Side-chain swaps in an antibody Fv modelled against D-alanine–poly(phosphoribitol) ligase subunit 2

Target, from Pseudonocardia (possibly a single domain of the protein): MNHVGAPSESVEARVRGIVEDLLTVSVVSVDVDLVDTGLLDSLALVTIIGGMEDEFGCELPLEEFDPSDFRTITGIAAFVQRVGVAEALPSAAADA

Starting Fv: VH: DVQLQESGPGLVKPSQSLSLTCTVTGYSITDEYNWNWIRQFPGNELEWMGYISRRGRAYYNPSLKSRISITRDTSKNQFFLQLNPVTTEDTATYYCARIVVVDDDHIYWGQGTLVTVSA VL: DIKMTQSPSLMSASPGEKVTMTCSASSSRSAFYWYQQKPRSSPKPWIYLASNLESGVPARFSGSGSGTSYSLTISSMEAEDAATYYCQQPYIQTITFGAGTKLEIK

Predicted starting complex, target first:
Amino acid sequence: MNHVGAPSESVEARVRGIVEDLLTVSVVSVDVDLVDTGLLDSLALVTIIGGMEDEFGCELPLEEFDPSDFRTITGIAAFVQRVGVAEALPSAAADA
Amino acid sequence: DVQLQESGPGLVKPSQSLSLTCTVTGYSITDEYNWNWIRQFPGNELEWMGYISRRGRAYYNPSLKSRISITRDTSKNQFFLQLNPVTTEDTATYYCARIVVVDDDHIYWGQGTLVTVSA
Amino acid sequence: DIKMTQSPSLMSASPGEKVTMTCSASSSRSAFYWYQQKPRSSPKPWIYLASNLESGVPARFSGSGSGTSYSLTISSMEAEDAATYYCQQPYIQTITFGAGTKLEIK
């Protein structure tokens, strides 16, 4: 049981899947404001951080958090890319 | 036009297993959304039982976690509930549903199926 | 461990009366959903994200609230509004429903 996400997915698509699974919600856009909708609180944030660390296999630098980074799935994906934690996986495993 | 339809036996004996199928038409269960089982007791209380995500991961109500399994068959676009063992307190109408969406017109419930647990 | 308290459990209103029912949660996570259910029917989506009406819901309905306290209001009761209303809160890997408010017409 080695697959957490699809190997050909972008970082944003992987982050979306994790956030939706952990928050028990489906969003129609990665730009939905998770704070304004009431979906994100401090426990949800800690849970999402743990989920990102599990998905990408590394520890996130929590001292670099800007609260605005985590308002949207887009912001979370940009954060994990900015801190060098994640990269888009090559599509070598996809046969297309 | 998304539709969800529950199927399975309407009568189950105590200590046995309850198995239900939800058949989804008009949308692939692997595309988006979480696919839920919810039950309504004779006193009308609703209880969320669990869901299987589009990624195939299942999440359960802690009160049921020792007895519940939610699985799927993506080739048939179906997801399943198994509750084992059951008691007469599991008598309820069982719904499958797509819920908790941050936009309108994306929430769908099945018609529900009554399951009676009786000796 | 999320607890949802919905009140009153039963209420009656005459046509034209303003109706307000409430739902509160033990957690301050504020995404809230409301459903209308009539006998022998599945629950119908009614209000999403505390205050947004689903398509086809009459404009006399409104939802409000934040934090741990939410309400559903009918500005002017109509006979067709007699139903049971449930609130629902998603939380981390769980979903909780309120016990329901049964609204009857006088």

The site includes an acidic helical face of the target (Glu20, Asp21, with Arg16 nearby), a largely nonpolar loop from Thr24 to Val28, and a patch from Thr37 to Ala44. In the starting model, heavy-chain CDR-H2 faces the helix, CDR-H3 pairs with the loop backbone at Ser26, and the light chain covers the patch and target Leu22. Residues are numbered sequentially along each chain, without an antibody numbering scheme. All structures and outcomes here are computational predictions, not measured results. Each mutant is built on the running best and compared with it.

1. Light-chain R29I+Q93E ranks lower than the starting design. Light-chain Arg29 donates a hydrogen bond to the backbone of target Leu39, which isoleucine cannot do. Light-chain Gln93 pairs with the target backbone at Leu22 and rests against Leu22 and Thr24, and glutamate would add negative charge to face an already acidic surface. The mutant has no reliable pose, so either explanation is conjecture. Neither swap is kept.

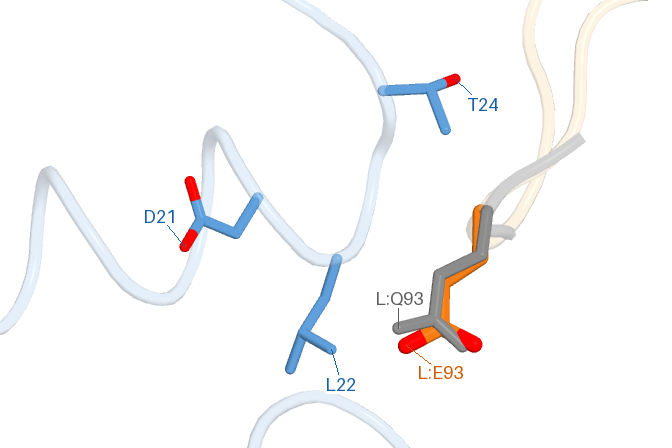
Light-chain Q93E near target Asp21, Leu22 and Thr24, with the old side chain in gray, the new one in orange and target residues in blue. The close-ups each come from a single predicted structure, whose polar contacts are dashed; the text follows the consensus of the predictions, so the two can differ.

2. Heavy-chain Y51N+V100H ranks about level with the starting design. Heavy-chain Tyr51 hydrogen-bonds to the backbone of target Asp21 and lies against Thr24, whereas the shorter asparagine only grazes Thr24. Heavy-chain His100 gives up valine's packing on target Val25 but lies along Ser26 to Val28 and hydrogen-bonds to that backbone. Heavy-chain Val102 loses its pairing with Ser26. Gains and losses appear to cancel, and the starting design stays.

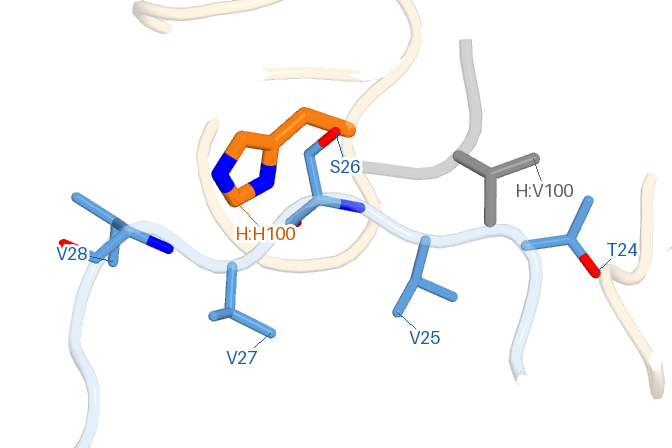
Heavy-chain V100H beside the target loop from Thr24 to Val28.

3. The calculation strongly disfavors heavy-chain S53K+D103R. Heavy-chain Ser53 hydrogen-bonds to target Asp21, and heavy-chain Asp103 sits against target Val28. Both give way to long, positive side chains that may not fit, however attractive they seem for an acidic target. No dependable pose emerges to show which is responsible, and both are dropped.

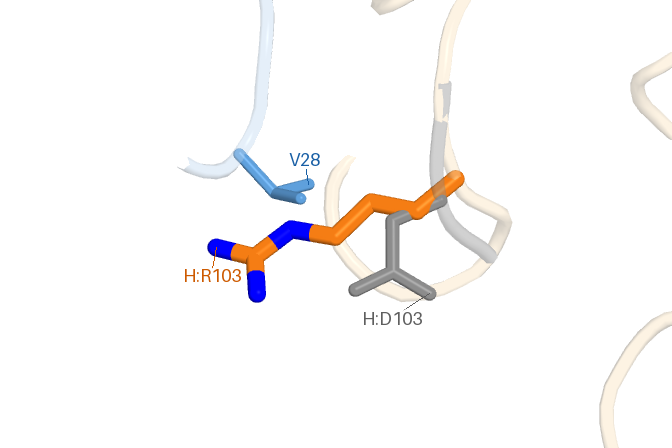
Heavy-chain D103R next to target Val28.

4. Heavy-chain E32T+S53D is expected to hurt. Threonine cannot maintain the salt bridge from heavy-chain Glu32 to target Arg16, and aspartate at heavy-chain 53 would set one carboxylate against another at target Asp21. Both are plausible costs, but the mutant's pose is too uncertain to confirm either. The starting design remains the running best.

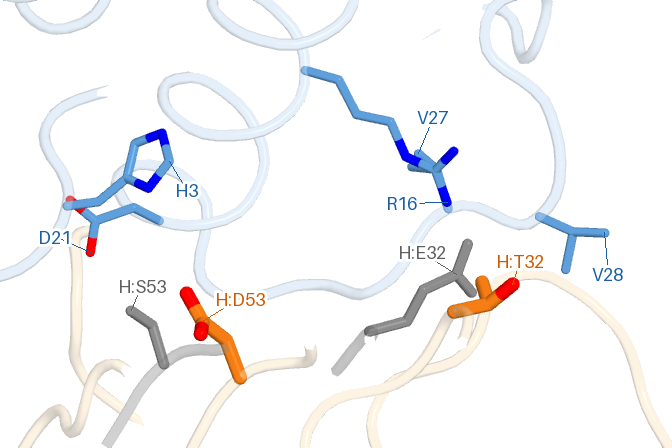
Heavy-chain E32T+S53D with target residues including Arg16 and Asp21.

5. Heavy-chain R54N+light-chain A31G ranks lower. Heavy-chain Arg54 has mixed surroundings, forming a salt bridge with target Glu20 while lying near the like charge of Arg16, and asparagine would remove both interactions. Glycine takes away the methyl group that light-chain Ala31 rests on target Leu39. With no trustworthy pose, the cost cannot be apportioned, and the pair is discarded.

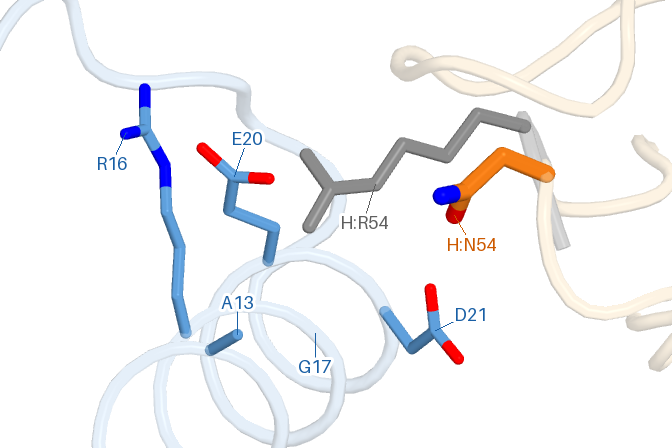
Heavy-chain R54N facing the target helix around Arg16, Gly17 and Glu20.

6. Heavy-chain R54Y+light-chain Q93M is favored by the calculation. Heavy-chain Tyr54 only brushes target Arg16, Gly17 and Glu20, so the repulsion and the salt bridge both disappear. Light-chain Met93 retains the backbone pairing and packing with target Leu22, a natural neighbor for a nonpolar side chain, but no longer packs on Thr24. Mutant 5 also lacks Arg54, so removing that charge does not guarantee a gain. Neither swap can be credited alone, and both enter the running best.

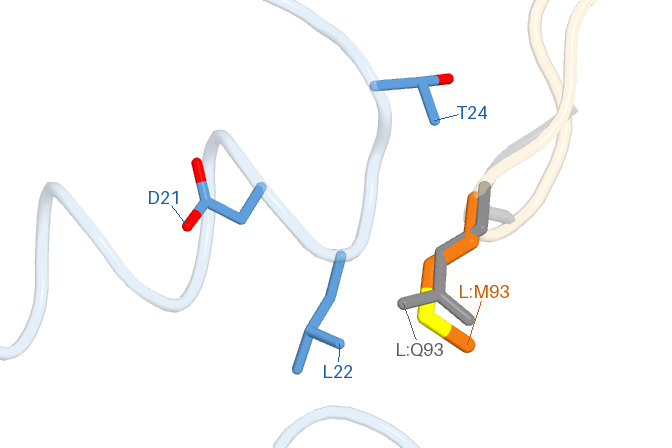
Light-chain Q93M beside target Asp21, Leu22 and Thr24.

7. On its own, heavy-chain R55S is predicted to be very harmful. In the running best, heavy-chain Arg55 lies over target Gly17 and reaches Glu9 to form a salt bridge. Glycine leaves an open spot on the helix for a long side chain to cover, and serine has neither the reach nor the charge. The mutant cannot be placed with confidence, but this single swap suggests that the arginine is an anchor. Arg55 is retained.

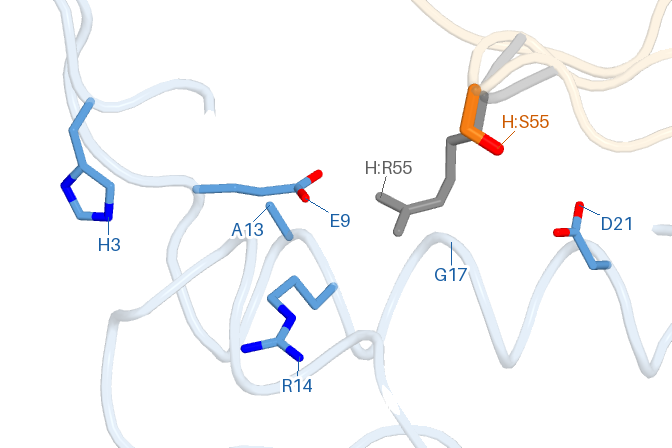
Heavy-chain R55S with target residues including Glu9, Ala13 and Gly17.

8. Heavy-chain Y59I ranks far higher. Heavy-chain Tyr59 both packs against target Asp21 and hydrogen-bonds to it, while isoleucine keeps only the packing. Heavy-chain Tyr51 now bonds to Asp21, heavy-chain Val102 gains contact with target Val25, and heavy-chain Glu32 no longer sits near the like charge of target Glu20. The smaller side chain probably lets the surrounding loops settle better, outweighing the lost bond. Ile59 is carried forward.

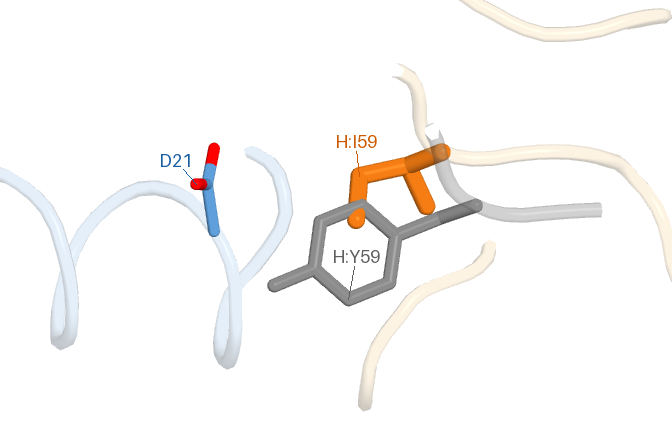
Heavy-chain Y59I against target Asp21.

9. Heavy-chain V101I leaves the ranking essentially unchanged. Valine and isoleucine alike only skim target Ser26 and Val28, so the extra carbon seems to find little to pack against. The swap is not adopted here.

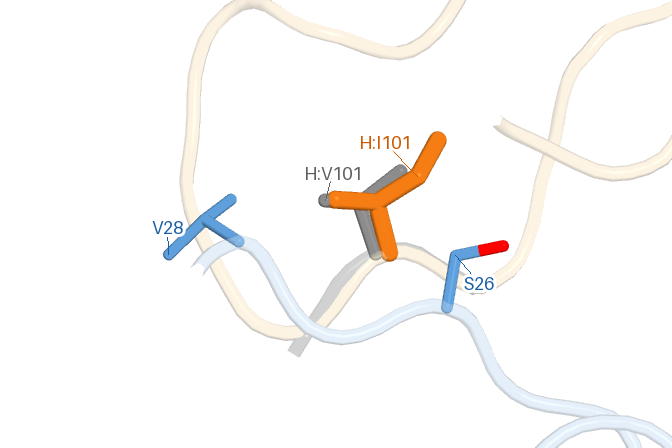
Heavy-chain V101I near target Ser26 and Val28.

10. Light-chain S30N is predicted to be harmless, though no improvement. Light-chain Ser30 hydrogen-bonds to the backbone of target Thr37, whereas asparagine makes only glancing contact with Gly38. That bond appears dispensable in this background, and the running best is unchanged.

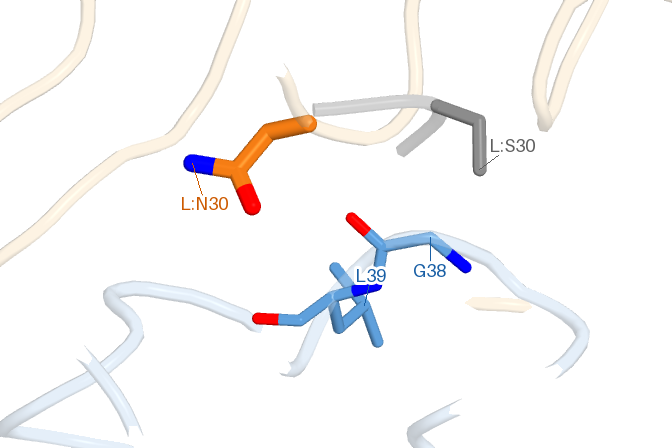
Light-chain S30N near target Gly38 and Leu39, with the old binder superimposed on the new pose.

11. The calculation disfavors heavy-chain V100F+H106L. Heavy-chain Phe100 spreads along target Ser26 to Val28 but loses valine's packing on Val25 and its backbone pairing with Ser26. Heavy-chain His106 hardly reaches target Val28, and leucine makes no consistent contact. Histidine at 100 in mutant 2 still hydrogen-bonds to the loop backbone, so the absence of such bonds may matter here, although neither swap is isolated. Both are set aside.

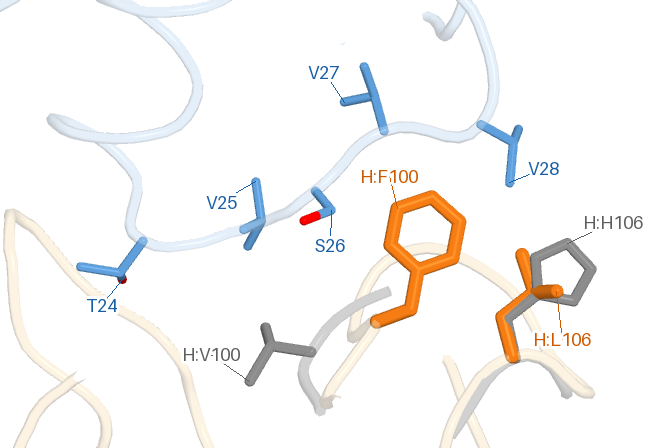
Heavy-chain V100F along target Thr24 to Val28.

12. Heavy-chain V102L+light-chain A31Y ranks lower. Heavy-chain Leu102 keeps valine's contacts with target Val25, Ser26 and Val27 and extends to Val32 and Leu39. Light-chain Tyr31 keeps alanine's contact with Leu39 and adds packing and a hydrogen bond at Thr37. Heavy-chain Tyr33 leaves target Ser26, but overall the contacts do not account for the decline. Neither swap is kept.

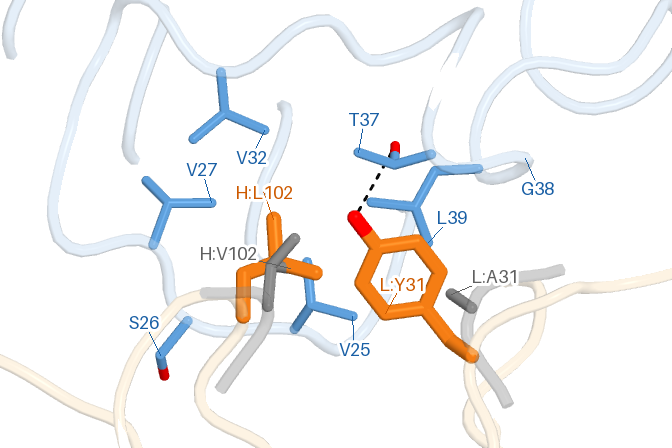
Heavy-chain V102L+light-chain A31Y among target Val25, Val27, Val32, Thr37 and Leu39.

13. Heavy-chain V101I+light-chain R29N is expected to help. Heavy-chain Ile101 again only skims the target loop. Light-chain Asn29 trades arginine's hydrogen bond to the target Leu39 backbone for packing on Gly38 and Leu39. Heavy-chain Asn34 gains hydrogen bonds to target Val25 and Ser26, and heavy-chain Val102 reaches Val32, while heavy-chain Tyr33 leaves Ser26 and light-chain Tyr91 loses its bond to Thr24. Since V101I alone makes no difference in mutant 9, R29N is the likelier cause, perhaps acting together with it. Both join the running best.

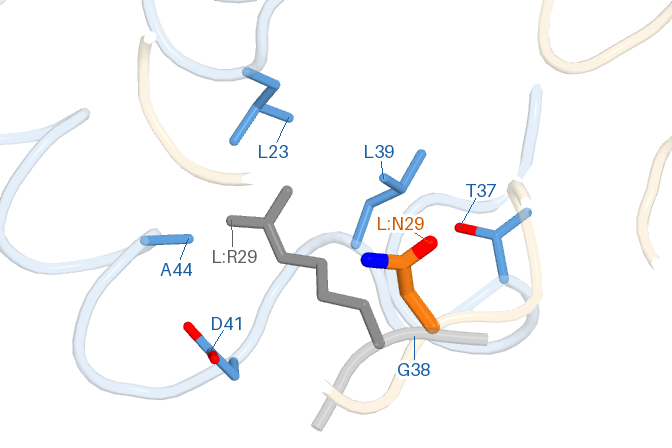
Light-chain R29N with target residues including Gly38, Leu39 and Asp41.

14. Heavy-chain I59Y+I101V, which restores two starting residues, ranks far lower. Heavy-chain Tyr59 regains its hydrogen bond to target Asp21, and heavy-chain Tyr51 shifts to that residue's backbone. Heavy-chain Glu32 is again near target Glu20, and the Asn34 bond to target Ser26 and Val102 contact with target Val32 are lost. Heavy-chain Val101 remains peripheral. Mutants 8 and 9 point to position 59 as the main cause, and both isoleucines stay.

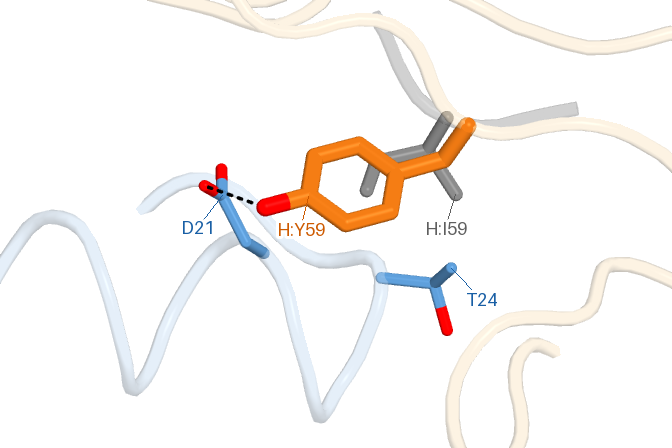
Heavy-chain I59Y near target Asp21 and Thr24.

15. Heavy-chain V102N+light-chain M93Q is strongly disfavored by the calculation. Heavy-chain Val102 nestles among target Val25, Val27, Val32 and Leu39 and pairs with the Ser26 backbone. Asparagine keeps only the Val32 contact, and neighboring Val100 also lets go of Val25 and Ser26. Light-chain Gln93 meets target Leu22 much as methionine does. A polar amide in a hydrophobic cluster is the more probable culprit, though the swaps are not separated. Neither is retained.

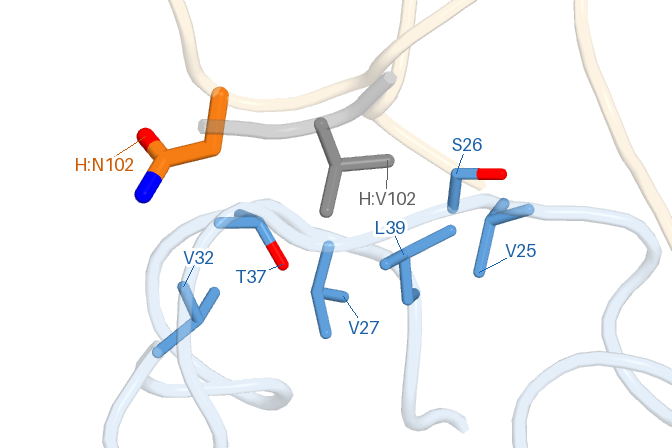
Heavy-chain V102N with target residues including Val25, Ser26, Val27, Val32 and Leu39.

16. Heavy-chain I59Y+D104S is expected to hurt considerably. Heavy-chain Tyr59 again hydrogen-bonds to target Asp21, while heavy-chain Tyr51 loses its bond and heavy-chain Arg57 its salt bridge to that residue. Heavy-chain Ser104 scarcely reaches target Val28, on which aspartate packs. D104S may contribute, but the pattern agrees with mutants 8 and 14, suggesting that Tyr59 displaces better partners for Asp21. The running best stands.

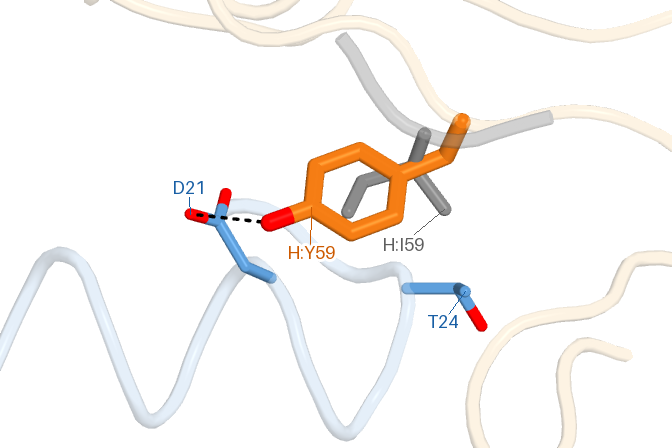
Heavy-chain I59Y shown with target Asp21 and Thr24.

The best design overall is mutant 13, carrying heavy-chain R54Y+Y59I+V101I and light-chain R29N+Q93M. It ranks far above the start, and its interface is predicted with confidence.

Final Fv: VH: DVQLQESGPGLVKPSQSLSLTCTVTGYSITDEYNWNWIRQFPGNELEWMGYISYRGRAIYNPSLKSRISITRDTSKNQFFLQLNPVTTEDTATYYCARIVIVDDDHIYWGQGTLVTVSA VL: DIKMTQSPSLMSASPGEKVTMTCSASSSNSAFYWYQQKPRSSPKPWIYLASNLESGVPARFSGSGSGTSYSLTISSMEAEDAATYYCQQPYIMTITFGAGTKLEIK

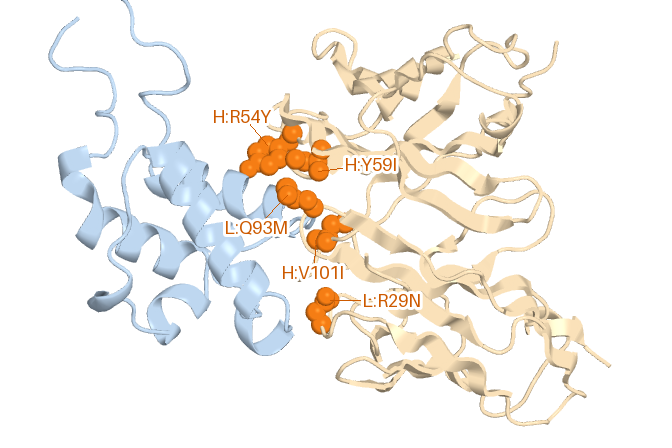
The final complex, with the target in pale blue, the Fv in pale orange and side chains that differ from the start as orange spheres.

On the target helix, the predictions favor arginine at heavy-chain 55, covering Gly17 and reaching Glu9, and isoleucine rather than tyrosine at heavy-chain 59, leaving target Asp21 to heavy-chain Tyr51 and Arg57. These two positions have the clearest support from single swaps. Heavy-chain Glu32 keeps its salt bridge to target Arg16. On the target loop, the models favor compact nonpolar side chains at heavy-chain 100 and 102, whose backbones pair with Ser26, although histidine at 100 is tolerated alongside Y51N.

The favored light chain sets Asn29 against target Gly38 and Leu39, Tyr91 and Ile92 against Asp41, Leu43 and Ala44, and Met93 against Leu22. Asn29, Met93 and heavy-chain Tyr54 are supported only as members of pairs, and heavy-chain 101 and light-chain 30 tolerate the modest swaps tried. The predictions argue against shortening heavy-chain Arg55 or restoring Tyr59. Less directly, they disfavor a charge at heavy-chain 53, a polar residue at heavy-chain 102, and extra bulk around target Leu39, where additional contacts do not bring a higher rank.